# Reading a nanobody interface against a Nakamurella universal stress protein

The target was a nucleotide-binding universal stress protein of the UspA family from Nakamurella, possibly a single domain of it. The site comprised a helix face, neighbouring strands and several loops, including stretches near both chain ends.

Target sequence: MNDPRTDVGQILVAVDGSPASLEALRHAHRMATLLGDELVAVTAWQPFRRLVLPPPTAHPQEAAEQLLAASVIEAFRGQVTPLVRTMVVEGDPADCLVKLSRDADLLVVGSRGHSGLAGAVLGSVSAHCAAHAHCSVLVVHAPPGAAAAEDAEAAVESPDPAERIVVTY

Starting nanobody: EVQLVESGGGLVQTGDSLRLSCAASGSSSSILFAAWFRQAPGKQRELVARVLPFDKTKYADFAKVRFTISRDTAKQTVYLQMSSLRPEDTAVYYCAVFIGLNPYWGQGTQVTVSS

In silico complex, binder last:
Amino acid sequence: MNDPRTDVGQILVAVDGSPASLEALRHAHRMATLLGDELVAVTAWQPFRRLVLPPPTAHPQEAAEQLLAASVIEAFRGQVTPLVRTMVVEGDPADCLVKLSRDADLLVVGSRGHSGLAGAVLGSVSAHCAAHAHCSVLVVHAPPGAAAAEDAEAAVESPDPAERIVVTY
Amino acid sequence: EVQLVESGGGLVQTGDSLRLSCAASGSSSSILFAAWFRQAPGKQRELVARVLPFDKTKYADFAKVRFTISRDTAKQTVYLQMSSLRPEDTAVYYCAVFIGLNPYWGQGTQVTVSS
């Protein structure tokens, strides 16, 4: 026996609600379907770090769960919602994703984070995952038009909408 | 434009071996992920095997003992080595590859296994 990979594999996708993370989710689903892997969508959340004025009514974990559910619906709007296992985890997003990557065949992340509910951020997270994950990492850019509409001050990106950066280890 | 050329199919007898090849051309980027699918008459297309970077492989149950997926990155070519072929392996075999995030499909190569 020379092939230890005989069971269902996992593709892990990090979701923070940003256009890049939604595009990452769409691509991760296409890849999971083609490659015969399970798709697991993950959002990390952190407890409040310091005392502030009266906190929001939603607990950070509940906000992350709602963000993740809404993200799946939005990513597949107008389609039969695919089977996607969802998971929220407490902790620093970068550290959590690196830890989870030990059990994944592939980690998919957006190239840039976006202010999301529950404080999930993917910007520096994608860089950290690319450096430290225990599996291959794919970095997905948002399409120029959609990203610009949701991020009014988005930086000018390459005009080539077909450019997507793939990072592997 | 990316082009995939599948070859190596044909008519063989039960117990024979075949090696399918899928060669990619028309791209400066390497194949990162690849898969073989098959579709028998009247059946749904099904995954046979796939390979991710660092030779992380997965096989369908029917294939995990008898088939081996591999690739040669220098030749931009993906292989499926099939051994101990059976009549139920008769199908059109399709190569699929990822260059970047985009999948590309071959046109298929027929494998027919007679008893």
């Amino acid at each position: 026996m020379n092939d230890p990979r005989t069971d269902v594999g996992q593709i892990l996708v990090a979701v923070d609600g940003s256009p890049a993370s939604l595009e990452a989710l769409r691509h991760a689903h296409r890849m999971a379907t083609l490659l015969g892997d399970e798709l697991v969508a993950v959002t990390a959340w952190q407890p409040f770090r310091r005392l502030v004025l009266p906190p929001p009514t939603a607990h950070p974990q509940e906000a992350a769960e709602q963000l993740l559910a809404a993200s799946v619906i939005e990513a597949f709007r107008g389609q039969v919602t695919p089977l996607v296992r969802t998971m929220v985890v407490e902790g620093d997003p970068a550290d959590c994703l690196v830890k989870l990557s030990r059990d994944a065949d592939l980690l998919v992340v957006g190239s840039r984070g976006h202010s999301g509910l529950a404080g999930a951020v993917l910007g520096s997270v994608s860089a950290h995952c690319a450096a430290h994950a225990h599996c291959s990492v794919l970095v997905v850019h948002a399409p120029p038009g959609a990203a610009a509409a949701e991020d009014a001050e988005a930086a000018v990106e390459s005009p080539d909408p077909a450019e997507r950066i793939v990072v592997t280890y | 434009e990316v082009q995939l050329v599948e070859s190596g199919g044909g008519l063989v007898q039960t117990g024979d071996s075949l090696r399918l090849s899928c060669a990619a051309s028309g791209s400066s980027s390497s194949i990162l992920f690849a898969a073989w699918f098959r579709q028998a008459p009247g059946k749904q297309r099904e995954l046979v095997a796939r390979v991710l970077p660092f030779d992380k492989t997965k096989y369908a149950d029917f294939a995990k003992v008898r088939f081996t997926i591999s690739r040669d990155t220098a030749k931009q070519t993906v292989y499926l080595q099939m051994s101990s072929l059976r009549p139920e392996d008769t199908a059109v075999y399709y190569c699929a590859v990822f260059i970047g995030l985009n999948p590309y499909w071959g046109q298929g190569t027929q494998v027919t296994v007679s008893s």

Residues are numbered sequentially along each chain, without an antibody numbering scheme. However believable they seem, all structures and binding effects here were computed, not measured.

Each mutant was built from, and compared with, the best design so far, called the reference. The first reference was the starting nanobody, which the modelling could not place reliably on the target.

## 1. L32V and A35P

Checked in silico, L32V with A35P, both in CDR1, looked like a downgrade in binding. Neither design had a dependable pose, so contacts could not explain this. Proline removes a backbone hydrogen-bond donor and may have strained the fold, but the mutations were not separated. Both were dropped.

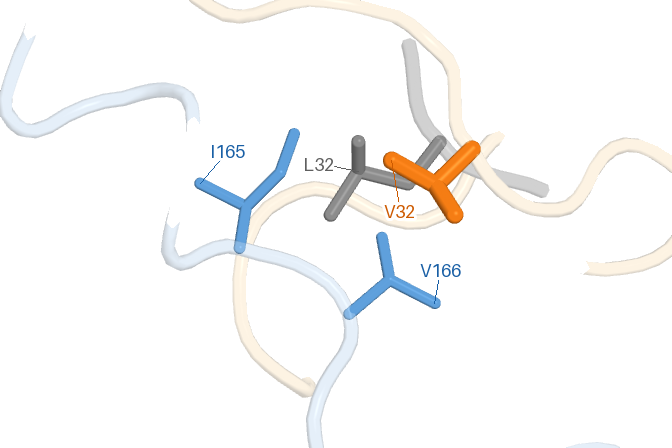
Close-up of L32V near target I165 and V166, with the old side chain gray, the new one orange and target residues blue. Here and below, any dashes link polar atoms that lie close in one sampled model; the text counts only contacts that most of the models share.

## 2. Y59L

Y59L, in CDR2, was flagged for a predicted loss of affinity. An aromatic side chain became a smaller aliphatic one, but the placement remained uncertain and offered no explanation. The tyrosine stayed.

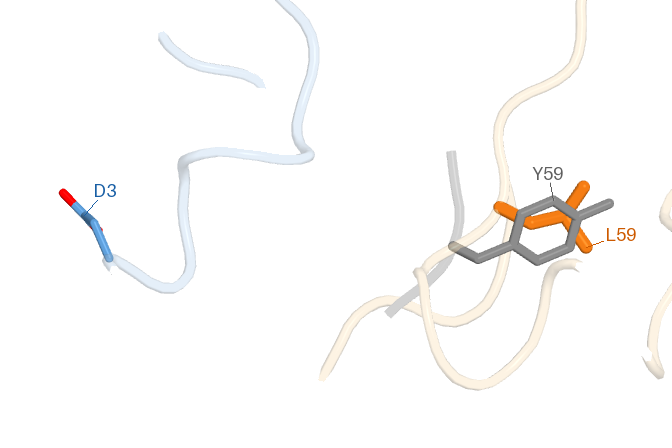
Close-up of Y59L with target D3.

## 3. P53I and K58R

Carrying P53I and K58R in CDR2, the binder was predicted to bind better than the reference. A credible pose now appeared: I53 rested against target V166, while R58 lay along target V8 and G9 and formed a salt bridge with target D105.

Isoleucine offers a branched nonpolar surface, and arginine's flat, charged tip pairs well with a carboxylate. Either or both could have helped. This mutant became the reference.

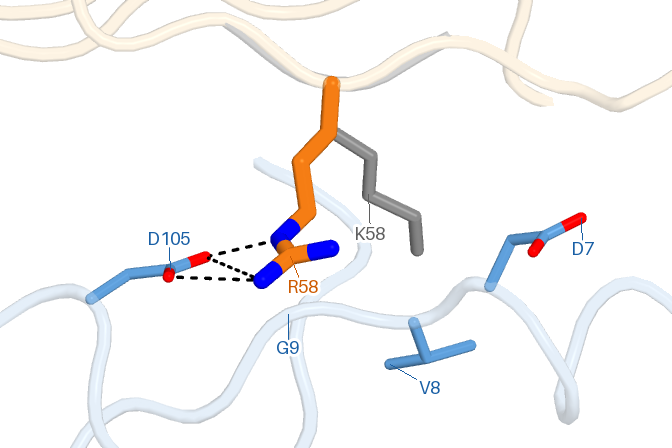
Close-up of K58R with target D7, V8, G9 and D105.

## 4. F54D

According to the prediction, F54D in CDR2 made the binder much better at holding the target. The phenylalanine had lain against target E157 and E163, an awkward acidic setting for a nonpolar ring. In a shifted pose, the aspartate hydrogen-bonded to target S136 and touched target Y169.

Binder I53 also moved from target V166 to V167, and binder K56 lost a salt bridge with target D105. The gain probably reflected both the new hydrogen bond and the reseating of the binder. F54D was carried forward.

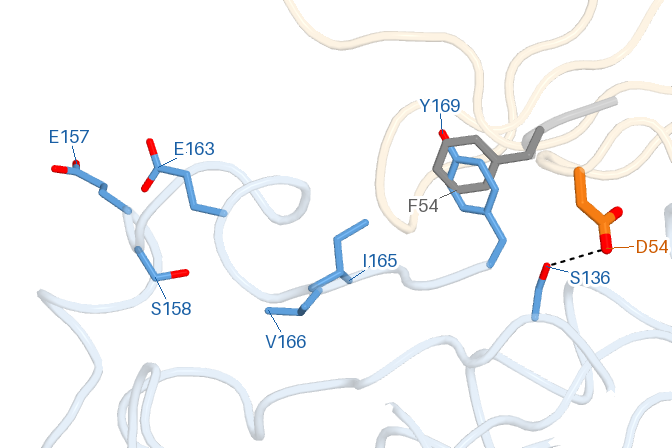
Close-up of F54D with target S136, E157, E163 and Y169.

## 5. D54W

In silico, D54W at that same CDR2 position looked like a major downgrade in binding. Tryptophan still touched target Y169, but the hydrogen bond to S136 was gone. Binder R58 also left target D105 for D37 and the backbone of L35 and G36.

Two aromatics had now fared far worse than aspartate, suggesting that this spot suited a small hydrogen-bond acceptor. D54 was retained.

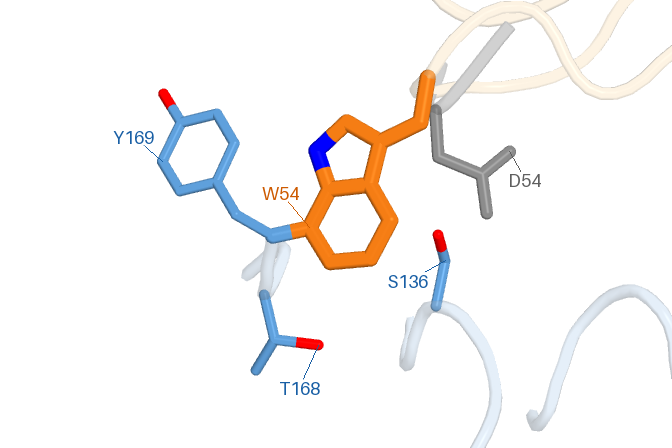
Close-up of D54W with target S136, T168 and Y169.

## 6. L101K and N102D

The CDR3 pair L101K and N102D raised a flag for a predicted decline in affinity. L101 had nestled against target H27, V140 and I165, with a backbone hydrogen bond to R30. Lysine only grazed H27, E163 and I165. N102 had brushed target P161, whereas aspartate found no lasting partner.

Binder K64 gained a salt bridge with target D3, but binder L47 and P103 lost their helix contacts. Putting a charge on a largely nonpolar patch was a plausible cause, though N102D could have contributed. Neither was kept.

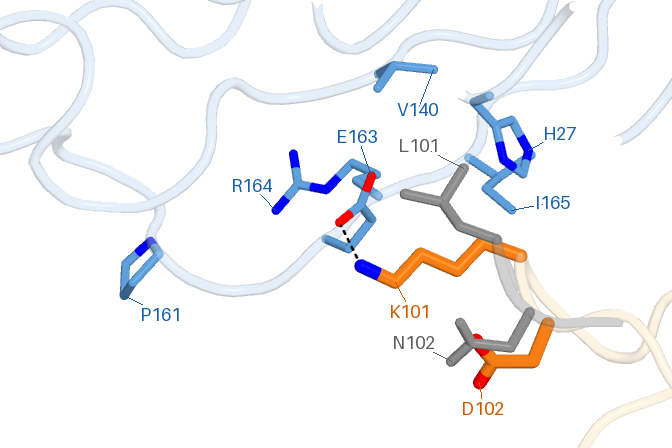
Close-up of L101K and N102D with target H27, V140, P161, E163 and I165.

## 7. R50S and R58N

With R50S and R58N in CDR2, modelled binding was severely impaired relative to the reference. R50 had leaned on target L35 and formed salt bridges with D37 and D105, while R58 had covered target V8 and G9 and also paired with D105.

With both replaced by short, neutral residues, no reliable pose remained. The acidic patch probably needed positive charge, although this mutant could not apportion the loss. Both arginines stayed.

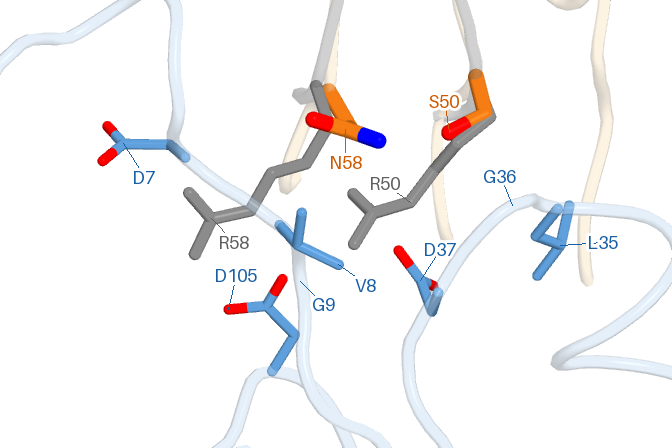
Close-up of R50S and R58N with target V8, G9, L35, D37 and D105.

## 8. L101Y

According to the prediction, L101Y in CDR3 made the binder far worse at holding the target. Tyrosine reached the same target residues as leucine (H27, V140 and I165), but the backbone hydrogen bond to R30 disappeared.

The larger, rigid ring may have displaced the loop. Together with the lysine result, this suggested a preference for a medium-sized aliphatic side chain, and L101 was retained.

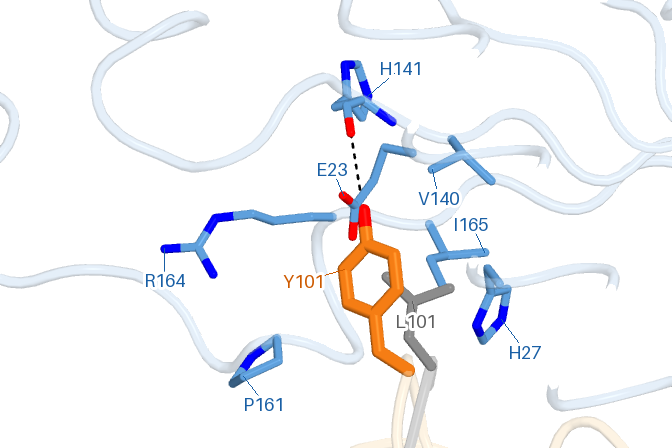
Close-up of L101Y with target H27, V140 and I165.

## 9. F33W

A computational check of F33W, in CDR1, suggested a step down in binding. Phenylalanine had fitted against target M31, L35 and L106, spanning helix and strand. Tryptophan kept M31 and L35 but exchanged L106 for L34, leaving it on the helix alone.

Binder L47 lost target L35, and binder R58 swung from target G9 and D105 towards D37. The extra bulk seemed to disturb the fit beyond its own neighbourhood. F33 stayed.

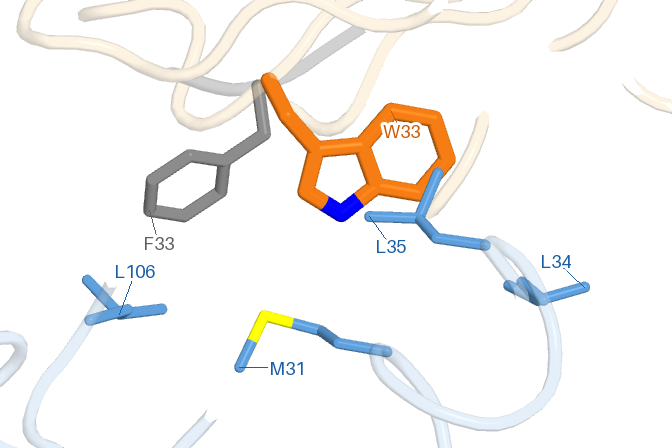
Close-up of F33W with target M31, L34, L35 and L106.

## 10. S29F and I53P

S29F in CDR1, combined with I53P in CDR2, was flagged for a computed affinity loss. S29 had only skimmed target A162, and phenylalanine made no persistent contact. Position 53 went from touching target V167 and Y169 to touching S136 and V167.

Further away, binder L47, A96 and F98 lost contacts with target L35, L34 and R30, respectively. The modelled grip on the helix apparently loosened, but neither mutation could be singled out. Both were discarded.

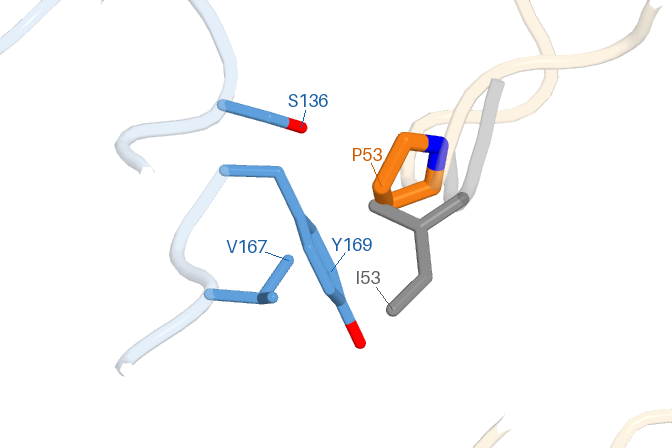
Close-up of I53P with target S136, V167 and Y169.

## 11. R58V

Carrying R58V in CDR2, the binder was expected to bind far more weakly than the reference. Valine could neither reproduce arginine's long reach along target V8 and G9 nor pair with D105, and the pose was no longer trustworthy.

This isolated position 58: keeping binder R50 was not enough. Length and charge both probably mattered, and R58 was retained.

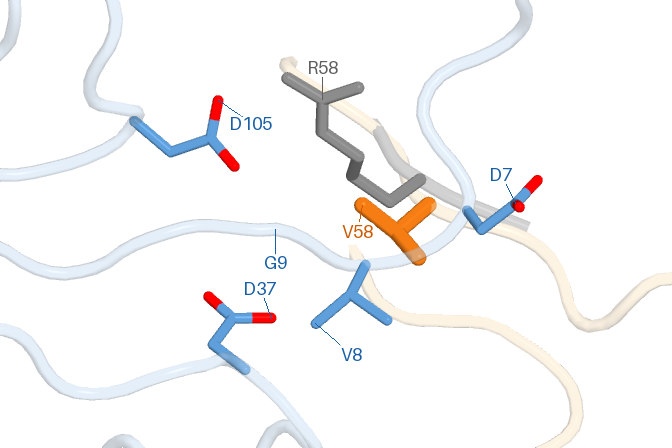
Close-up of R58V with target D7, V8, G9, D37 and D105.

## 12. S29L

According to the prediction, S29L in CDR1 made the binder better at holding the target. Serine's faint contact with target A162 vanished, and leucine made no stable contact of its own.

The gains lay elsewhere: binder L47 met target R5, the backbone of binder Y59 hydrogen-bonded to target D7, and binder D61 hydrogen-bonded to the backbone of target T6. An indirect effect on loop shape was possible, but the contacts did not reveal how it arose. This mutant became the reference.

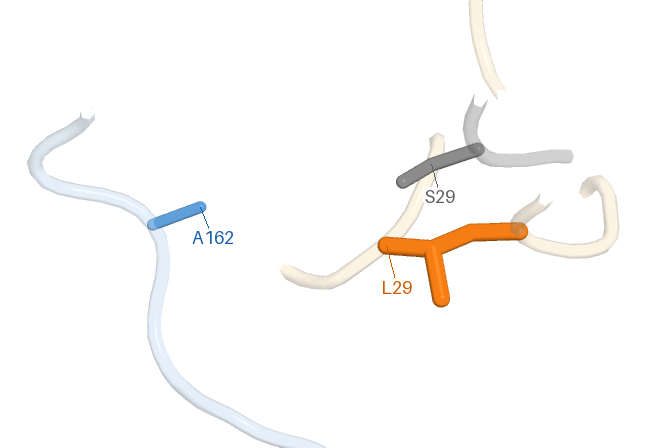
Close-up of S29L with target A162.

## 13. L52F

Tested in silico, L52F in CDR2 looked like a binding downgrade. Leucine had touched only target D105, while phenylalanine also reached I11, L35 and L106. Meanwhile, binder P103 lost target R30.

More contact did not make a better design. The ring may have wedged into space near binder F33 and R50, tilting CDR3 off the helix. L52 stayed.

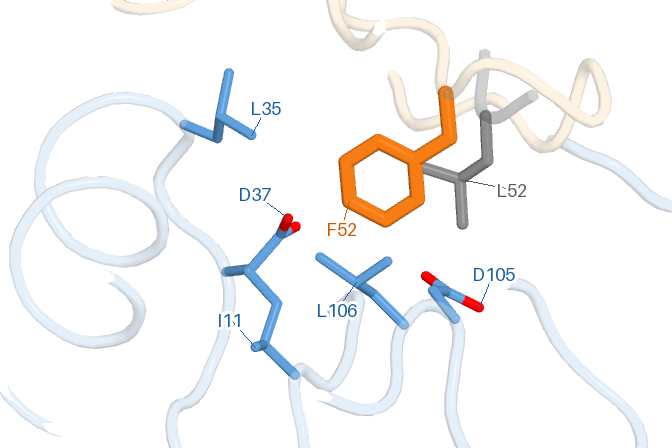
Close-up of L52F with target I11, L35, D37, D105 and L106.

## 14. P103I

The flag on P103I, in CDR3, was a predicted drop in affinity. Proline had sat against target R30, whereas isoleucine settled on L34. Binder L47, Y59 and D61 also lost contacts with target R5, D7 and T6, respectively.

Proline's restricted backbone may have held CDR3 in a shape that seated the whole binder well. It was kept.

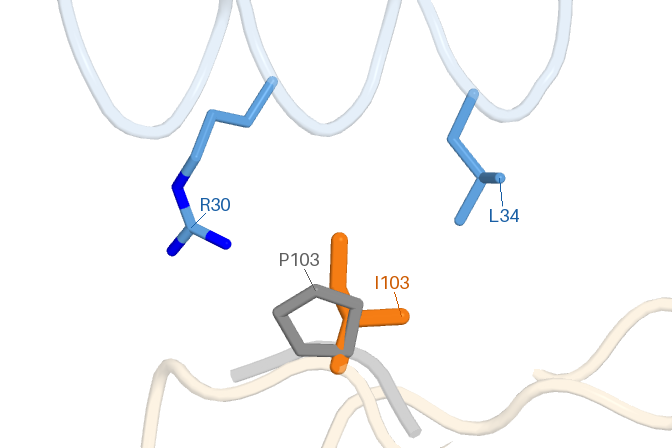
Close-up of P103I with target R30 and L34.

## 15. I53P

With I53P alone in CDR2, predicted binding fell far below that of the reference. Proline kept isoleucine's contact with target V167 and added Y169. However, binder R58 lost its packing and salt bridge with target D7 and turned towards L35, G36 and D37, while binder L47 lost target R5.

Proline probably constrained CDR2 unfavourably, which also fitted the poorer showing of the earlier designs that carried it here. I53 was retained.

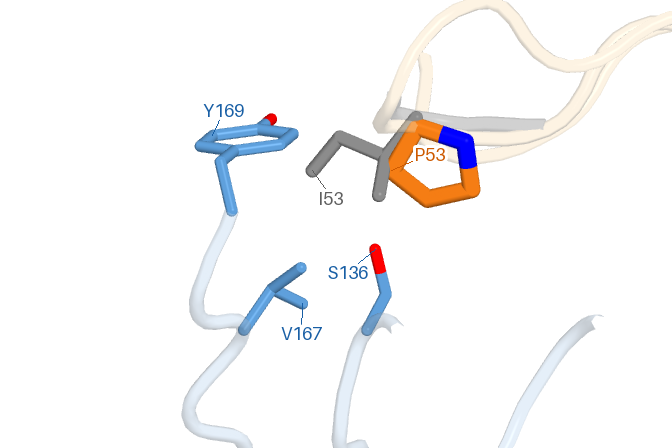
Close-up of I53P with target S136, V167 and Y169.

## 16. D55G

D55G, in CDR2, was predicted to leave the binder worse at holding the target. Neither residue touched the target consistently, yet binder L47, I53 and Y59 lost contacts with target R5, V167 and D7, respectively.

Glycine's flexibility may have loosened a loop whose other residues needed precise placement. The mutation was dropped.

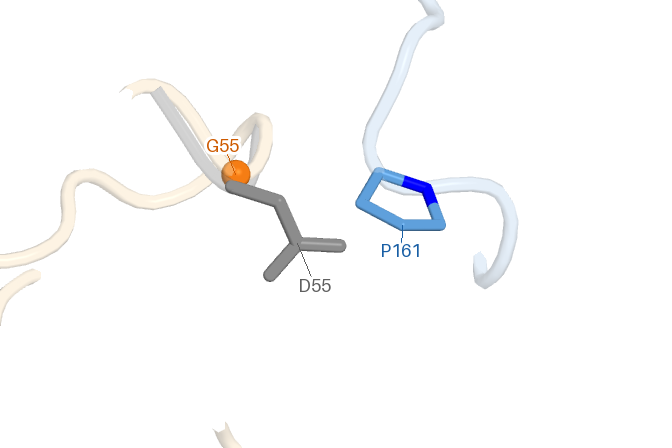
Close-up of D55G with target P161.

## What this target wants from a binder

The best design was mutant 12, carrying S29L, P53I, F54D and K58R. It had a confidently modelled interface and was predicted to bind far better than the starting nanobody.

Final sequence: EVQLVESGGGLVQTGDSLRLSCAASGSSLSILFAAWFRQAPGKQRELVARVLIDDKTRYADFAKVRFTISRDTAKQTVYLQMSSLRPEDTAVYYCAVFIGLNPYWGQGTQVTVSS

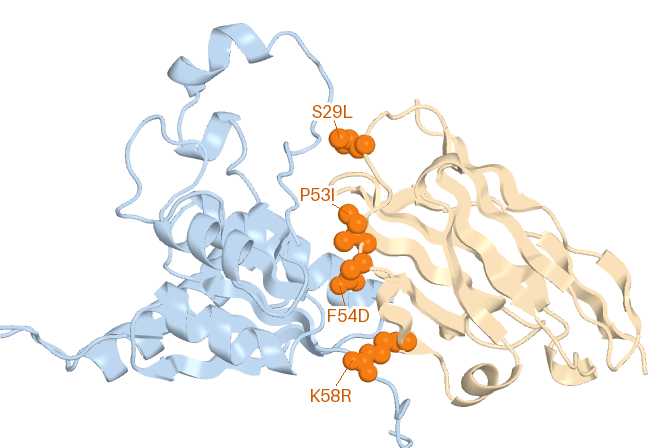
The final complex, with the target pale blue, the binder pale orange and side chains that differ from the start shown as orange spheres.

The predictions favored long, positively charged side chains facing the target's aspartates. Binder R50 paired with target D37 and D105, binder R58 with target D7 and D105, and binder K56 with target D105. Binder L47, Y59, A60 and D61 extended the interface along target R5 to D7.

On the helix and adjacent strands, the predictions favored nonpolar residues of the right size. Binder F33 covered target M31, L35 and L106, and binder L101 met target H27 and L138. Binder F98 and P103 lay against target R30, while binder F37, A96, F98 and W105 surrounded target L34, although several of these were never varied.

In CDR2, the preferred arrangement was leucine at 52 against target D105, isoleucine at 53 against target V167, and a small acceptor, aspartate, at 54 for target S136. Binder L29 and D55 were also favored despite making no steady contact.

The changes to avoid, by these predictions, were short neutral replacements for the arginines (especially R58), larger rings at 33, 52, 54 or 101, proline at 53, glycine at 55 and loss of proline at 103. Added local contact was a poor guide when it came with a disturbed fit elsewhere.